An isoleucine on a strand of the target lies at the centre of this binding site. Its backbone pairs with the binder's first strand, while its side chain meets a leucine and two phenylalanines of the binder. The target is the UPF0735 ACT domain-containing protein NCTC10723_01713 from Fusobacterium, possibly a single domain of it, and its partner is a 63-residue minibinder. All structures and binding effects here are computed rather than measured.

Target sequence: MKGKYLIVDKSILPDYFEKVIEVRNFLRDGKFQNVSDAVKEVGISRSTYYKYKDFIFSPSDSNIGRKVLLSIMLEDKKGALSEVLNFLYSVDCNIITINQNIPINKVASITISMDISDTKLVIEEILSKLRSIKNVVSSKLIALE

Starting design: SPKLEFSSEYHGGKEFTIDFPDAKKINILAFEPDYIDFQVKNKDGSKSIKRFDVKTEKLVKIQ

Backbone model:
């Protein structure tokens, strides 16, 4: 699954992309009532904000796609995969595909695609909670659609 | 209607597709090499627990 978006480490992006997100958050949260005041506070131009506002998103933005592809590394313990799937079910993620590899050095790679339209959690929260599960070594967002 | 596609190296990378034509929603309760258990909410409002047996490739109501 390849989505509409790229996922990149923000350290290689221009600093003003993050500032675009900050302006959106201030307007959404009601800290400022107009764009002019918000961009002045954040330190970008109105033109920069409008140029990018519909193209740059954070993981918590509701405009991110509804279908996601995750890569999860699990310790080889009975029930580890079931626990991950039960968690995703419990937060109303609709699992579409599962690709399961056998363990190498007691760690297995699992790929899951799912529809997150029905969840009340944003994808960042889902990834964070997955990482807190005992036998989960890592979880990564691979694609959005 | 819901469906699940999966593949697993435990079965040589064989691909499986499980369709639930009468279901409104499914949830995965357990995922093991030999079976997958589902909670199924049917379109008629009834609920059941079903097991997909990987060797027979049959989905059977178990509760």
């Amino acid at each position: 699954m390849k989505g509409k978006y790229l996922i990149v480490d923000k350290s290689i992006l221009p600093d003003y992309f993050e500032k675009v997100i900050e302006v959106r958050n201030f307007l959404r949260d009601g800290k400022f009532q107009n764009v002019s005041d918000a961009v002045k506070e954040v330190g970008i131009s109105r033109s920069t904000y409008y140029k990018y506002k519909d193209f740059i998103f954070s993981p918590s933005d509701s405009n991110i796609g509804r279908k996601v592809l995750l890569s999860i590394m699990l310790e080889d313990k009975k029930g580890a995969l079931s626990e991950v799937l039960n968690f995703l079910y419990s937060v109303d993620c609709n699992i579409i595909t599962i690709n399961q590899n056998i363990p190498i050095n007691k760690v297995a790679s699992i790929t899951i695609s799912m529809d997150i339209s029905d969840t009340k959690l944003v994808i960042e929260e889902i990834l964070s909670k997955l990482r807190s599960i005992k036998n989960v070594v890592s979880s990564k967002l691979i694609a959005l659609e | 209607s819901p469906k699940l596609e999966f593949s697993s190296e435990y079965h040589g990378g064989k691909e499986f597709t499980i369709d639930f034509p009468d279901a409104k929603k499914i949830n995965i309760l357990a995922f093991e090499p030999d079976y997958i258990d589902f909670q199924v909410k049917n379109k008629d409002g009834s609920k059941s627990i079903k097991r997909f047996d990987v060797k027979t490739e049959k989905l059977v109501k178990i509760q």

That isoleucine is the target's Ile98, and the binder surrounds it with Leu4, Phe6 and Phe31. Alongside, the binder's third strand lies against a target helix bearing Leu81, Ser82, Leu85, Asn86 and Tyr89.

## Candidate 1

For binding to the target, P2Y/E9D/N27S is predicted to be detrimental. The binder's new Tyr2 reaches target Asn94, and Asp9 keeps the loop contacts of Glu9. Ser27 only grazes target Tyr89, which now meets binder Ile26. These contacts do not clearly explain the setback, and the starting design stays.

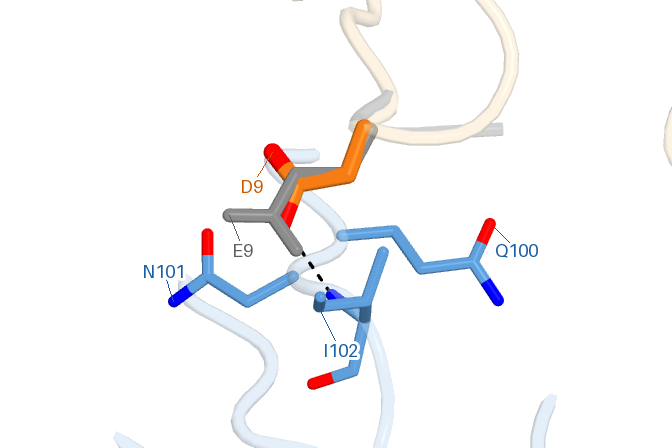
E9D, with the old side chain in gray, the new one in orange, and target Gln100, Asn101 and Ile102 in blue. In every panel, a dashed line is a polar contact in that particular model; some don't hold up in repeat predictions, and the text doesn't count them.

## Candidate 2

With I28M/Q39E, predicted affinity falls far below that of the starting design, and no reliable pose emerges. Binder Ile28 normally rests on target Leu85, whereas Gln39 has no steady contact. Exchanging a branched, strand-favoring isoleucine for flexible methionine is therefore the likelier cause.

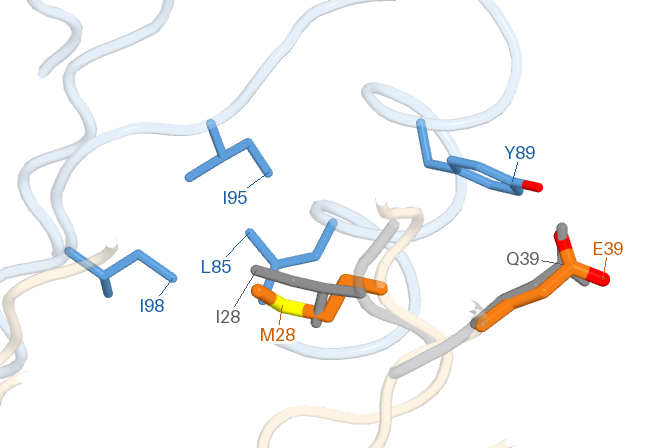
I28M/Q39E laid onto the earlier pose, with target Leu85, Tyr89, Ile95 and Ile98.

## Candidate 3

The binder with N27F/I28M/E32Q is a much weaker predicted hit than the starting design, and its placement is uncertain. All three mutations alter the third strand, where Asn27 meets target Tyr89 and Glu32 skirts target Gly79 and Ser82. The recurrence of I28M adds to the suspicion against it without isolating it.

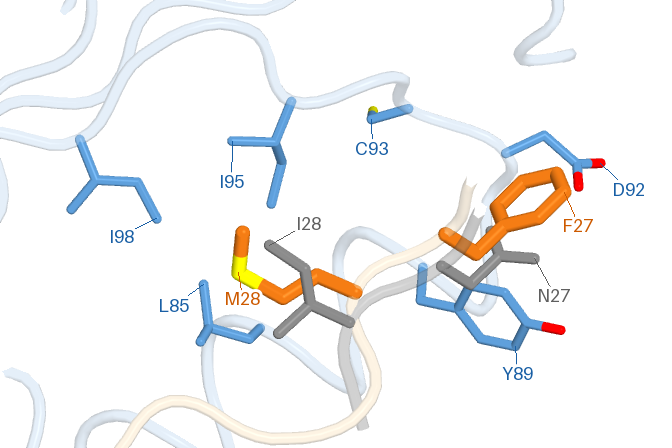
I28M and N27F near target Leu85, Tyr89, Asp92 and Ile98.

## Candidate 4

On evaluation, S8T/Y10L/N27A is predicted to bind far more weakly than the starting design, with no dependable pose. Originally, binder Ser8 hydrogen-bonds to target Gln100, Tyr10 lies against target Gln100 and Ile102, and Asn27 meets target Tyr89. Disturbing both ends of the interface may be too costly.

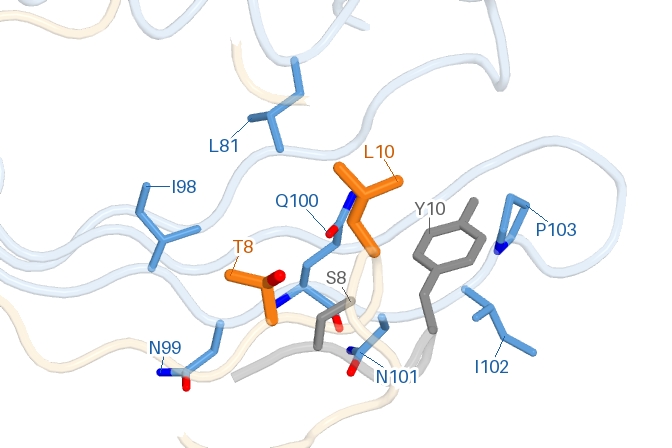
Y10L and S8T laid onto the earlier pose, beside target Gln100 and Ile102.

## Candidate 5

Versus the starting design, E5R/E9D is expected to be the weaker binder. Binder Arg5 keeps the backbone bonds to target Ile96 and Ile98 and adds packing against Thr97, while Asp9 preserves its predecessor's contacts. The contacts offer no explanation, although E9D has now appeared in two losing candidates.

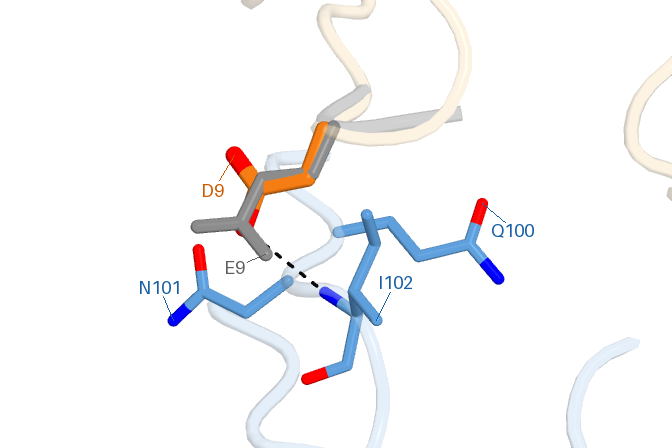
E9D beside target Gln100, Asn101 and Ile102.

## Candidate 6

As far as modelled binding goes, L4V/S7H is severely detrimental, leaving no trustworthy pose. In the starting design, Leu4 touches target Ile98, and Ser7 pairs with the target backbone at Ile98 and Gln100 while hydrogen-bonding to Asn99. Valine may be too short for its place, or histidine too bulky beside the paired strands.

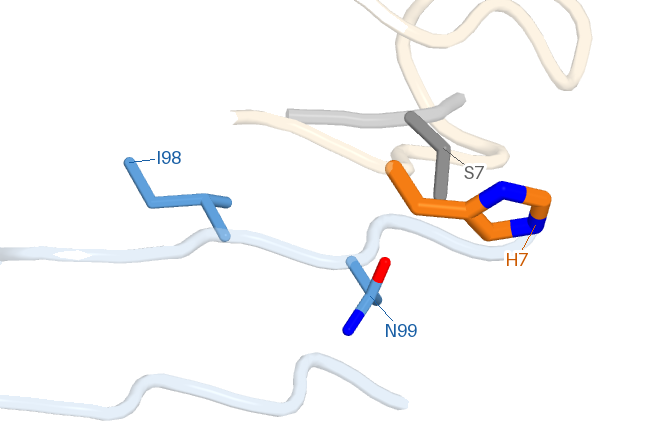
S7H laid onto the earlier pose, with target Ile98 and Asn99.

## Candidate 7

With N27S/A30K, predicted affinity improves over the starting design. Binder Ser27 sits against target Tyr89 as asparagine did, and Lys30, like alanine, only brushes target Ser82. The contacts do not explain the gain, and N27S also appeared in the losing first candidate, so neither mutation can claim it alone. Both are carried forward in the best design so far.

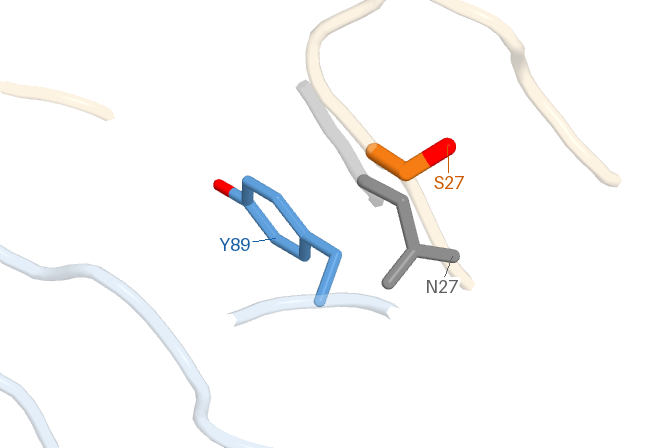
N27S beside target Tyr89.

## Candidate 8

The binder with H11N/I26N/S48E is a stronger predicted hit than the best design so far. Binder positions 11 and 48 have no steady target contact before or after, and position 26 stays at the fringe of target Tyr89. Elsewhere, binder Ser8 gains packing against target Gln100, while Leu29 loses its backbone bond to target Asn86. The benefit may be indirect, perhaps through the binder's fold or surface polarity. All three mutations are kept.

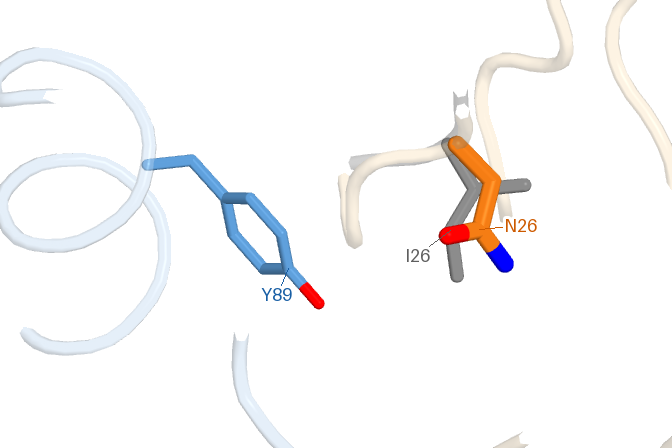
I26N beside target Tyr89.

## Candidate 9

Once evaluated, E5R/K30L is predicted to bind about as strongly as the best design so far. Binder Arg5 again adds contact with target Thr97, Leu30 remains marginal at target Ser82, and Lys25 recovers a salt bridge to target Asp92 seen in the starting design. Position 5 bonds through its backbone, which may be why a charge reversal is tolerated here. Neither mutation is adopted.

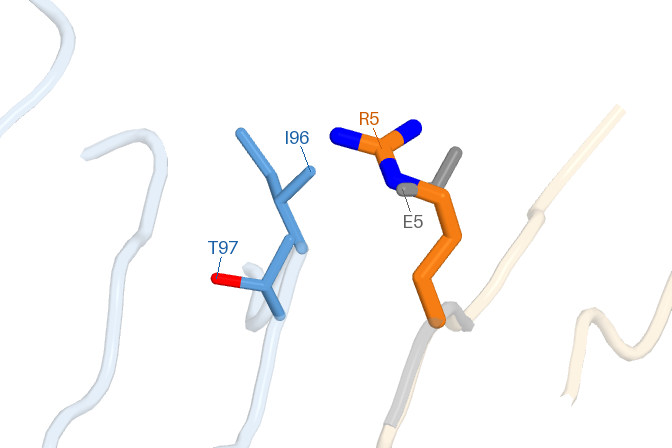
E5R with target Ile96 and Thr97.

## Candidate 10

Against the best design so far, L4F/L29I is expected to be much the weaker binder. Binder Phe4 touches target Ile96 as well as Ile98, while Ile29 loses a faint contact with target Ser82. The added packing brings no net benefit. The larger ring may strain the cluster around target Ile98, though the change at binder position 29 could also contribute.

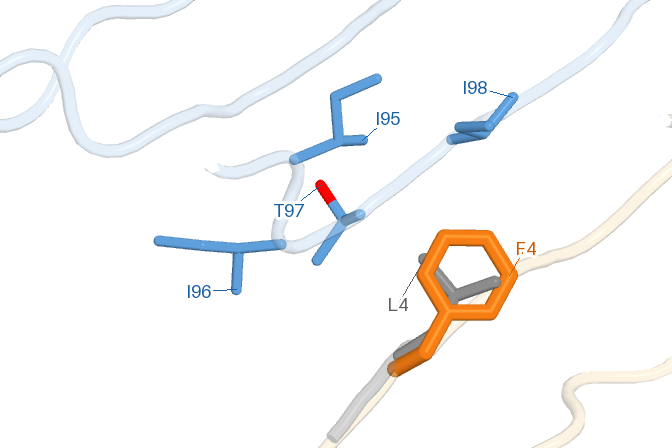
L4F beside target Ile95, Ile96, Thr97 and Ile98.

## Candidate 11

For target binding, E5Q/Y10F/F31L is computed to be highly detrimental, and the binder cannot be placed with confidence. Its Phe31 normally spans target Leu81, Leu85 and Ile98, linking helix and strand. Leucine probably fills that space less well, although the lost hydroxyl of binder Tyr10 or the change at position 5 may matter too.

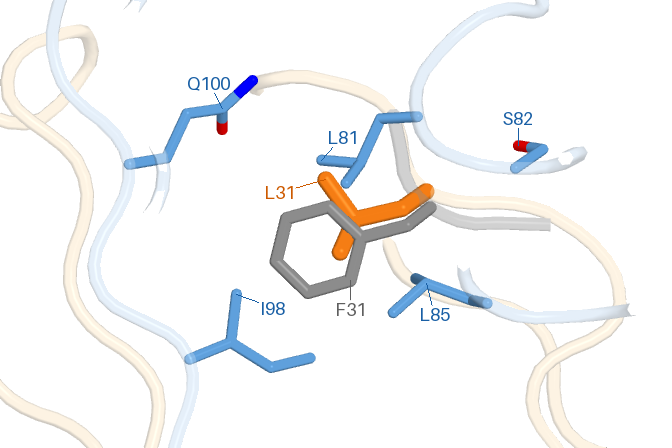
F31L among target Leu81, Ser82, Leu85 and Ile98.

## Candidate 12

With L4I/I28V, predicted affinity is diminished relative to the best design so far. Binder Ile4 no longer packs against target Ile98, and the shorter Val28 keeps target Leu85 but loses Tyr89. Even these conservative exchanges appear to loosen the hydrophobic fit, and new contacts, including those of binder Tyr10 with target Asp76 and Pro103, do not compensate.

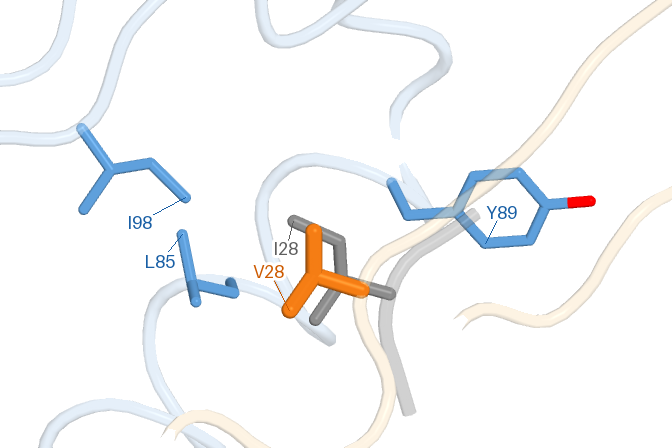
I28V with target Leu85, Tyr89 and Ile98.

## Candidate 13

The binder with L4I/E9M/L29F is a far weaker predicted hit than the best design so far. Its Ile4 again misses target Ile98. Met9 retains the packing of glutamate but, lacking a carboxylate, loses the hydrogen bond to the backbone of target Ile102. These losses plausibly outweigh gains such as the backbone bond from binder Phe29 to target Asn86.

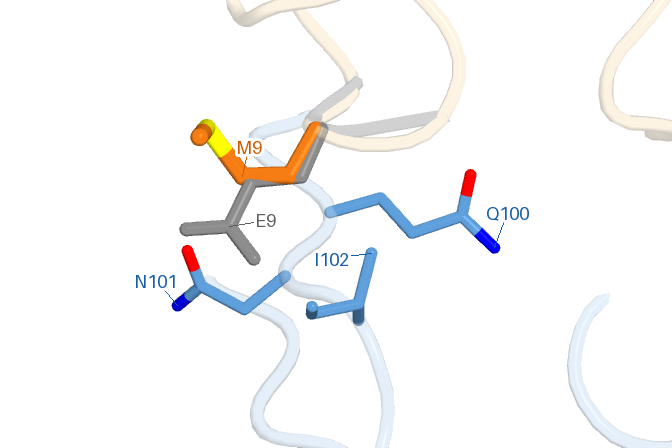
E9M beside target Gln100, Asn101 and Ile102.

## Candidate 14

Evaluation of E9Y/S27R predicts weaker binding than for the best design so far. Binder Tyr9 packs along target Gln100 through Pro103 and hydrogen-bonds to Asp76, but gives up the bond to the Ile102 backbone. Binder Tyr10 also trades target Ile102 for Asp76, while Arg27 keeps contact with target Tyr89. A looser hold on Ile102 may account for the decline.

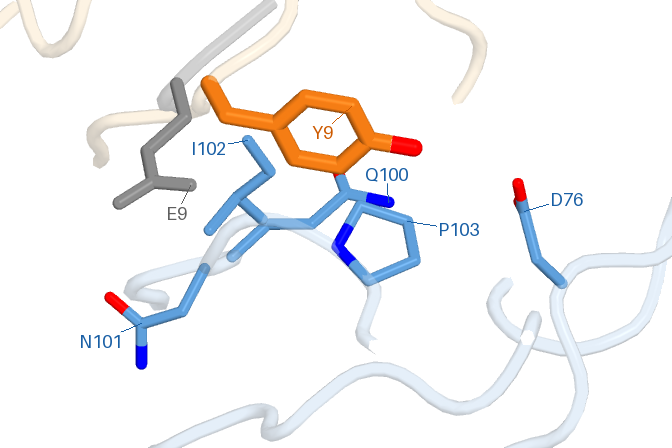
E9Y with target Asp76, Gln100, Asn101, Ile102 and Pro103.

## Candidate 15

Versus the best design so far, K3Y/L29N/F31S is expected to be by far the weaker binder, and it has no reliable pose. Binder Lys3 and Leu29 make only glancing contacts beforehand. The likeliest cause is therefore the replacement of Phe31 by a small polar serine, which cannot cover the same hydrophobic patch.

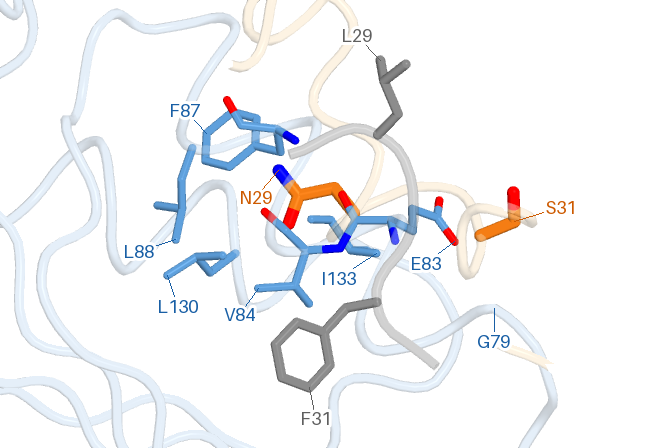
F31S and L29N laid onto the earlier pose, with target Gly79, Glu83, Val84 and Phe87.

## Candidate 16

As far as predicted binding goes, S7F/F31H is strongly detrimental, again without a settled pose. Phenylalanine at binder position 7 lacks the hydroxyl that can bond to target Asn99, and histidine at 31 offers a smaller, more polar ring to a hydrophobic surface. Either could be responsible, since every candidate altering either position fares much worse.

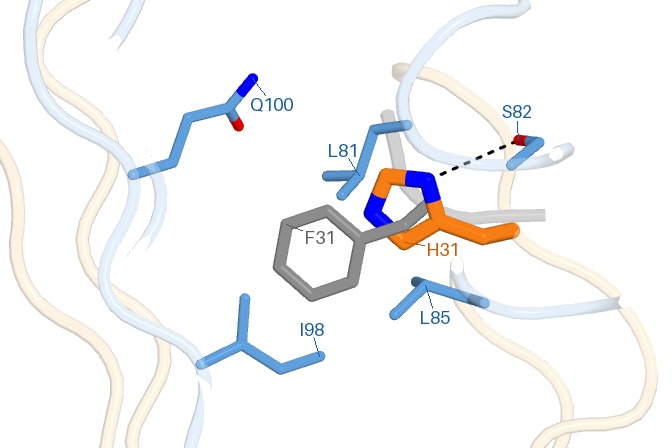
F31H among target Leu81, Ser82, Leu85, Ile98 and Gln100.

## The resulting design

The best design overall is candidate 8, which carries H11N/I26N/N27S/A30K/S48E. It is predicted to bind far better than the starting design, with a confidently modelled interface.

Final sequence: SPKLEFSSEYNGGKEFTIDFPDAKKNSILKFEPDYIDFQVKNKDGSKEIKRFDVKTEKLVKIQ

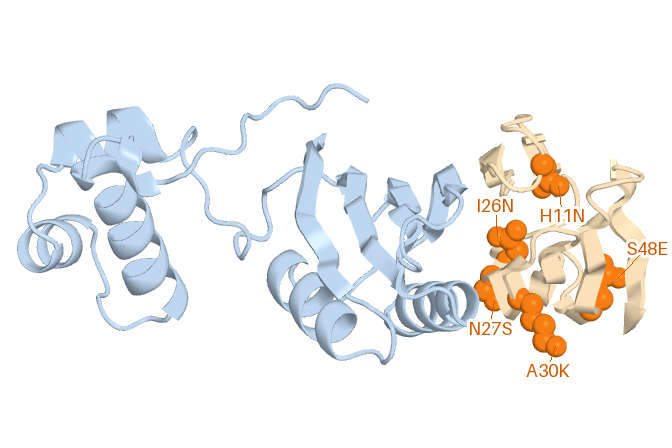
The final complex, with the target in pale blue, the binder in pale orange, and side chains that differ from the start as orange spheres.

The predictions favor a binder whose positions 5, 7 and 9 pair with the target backbone at Ile96, Ile98 and Gln100. Beside this pairing they favor closely fitted hydrophobic side chains: Leu4 and Phe6 on target Ile98, Ile28 on target Leu85 and Tyr89, and Phe31 across target Leu81, Leu85 and Ile98. Toward the binder's loop, they favor small hydroxyl-bearing serines at 7 and 8 for target Asn99 and Gln100, with Glu9 and Tyr10 holding target Ile102.

The predicted gains come with polar residues at the margin of the interface or beyond it, including Ser27 beside target Tyr89. Because mutations always arrive in groups, individual preferences remain inferences. With that caution, the predictions argue against reshaping binder Leu4 or Ile28, enlarging Ser7, replacing Glu9 or Tyr10, or making Phe31 smaller or more polar.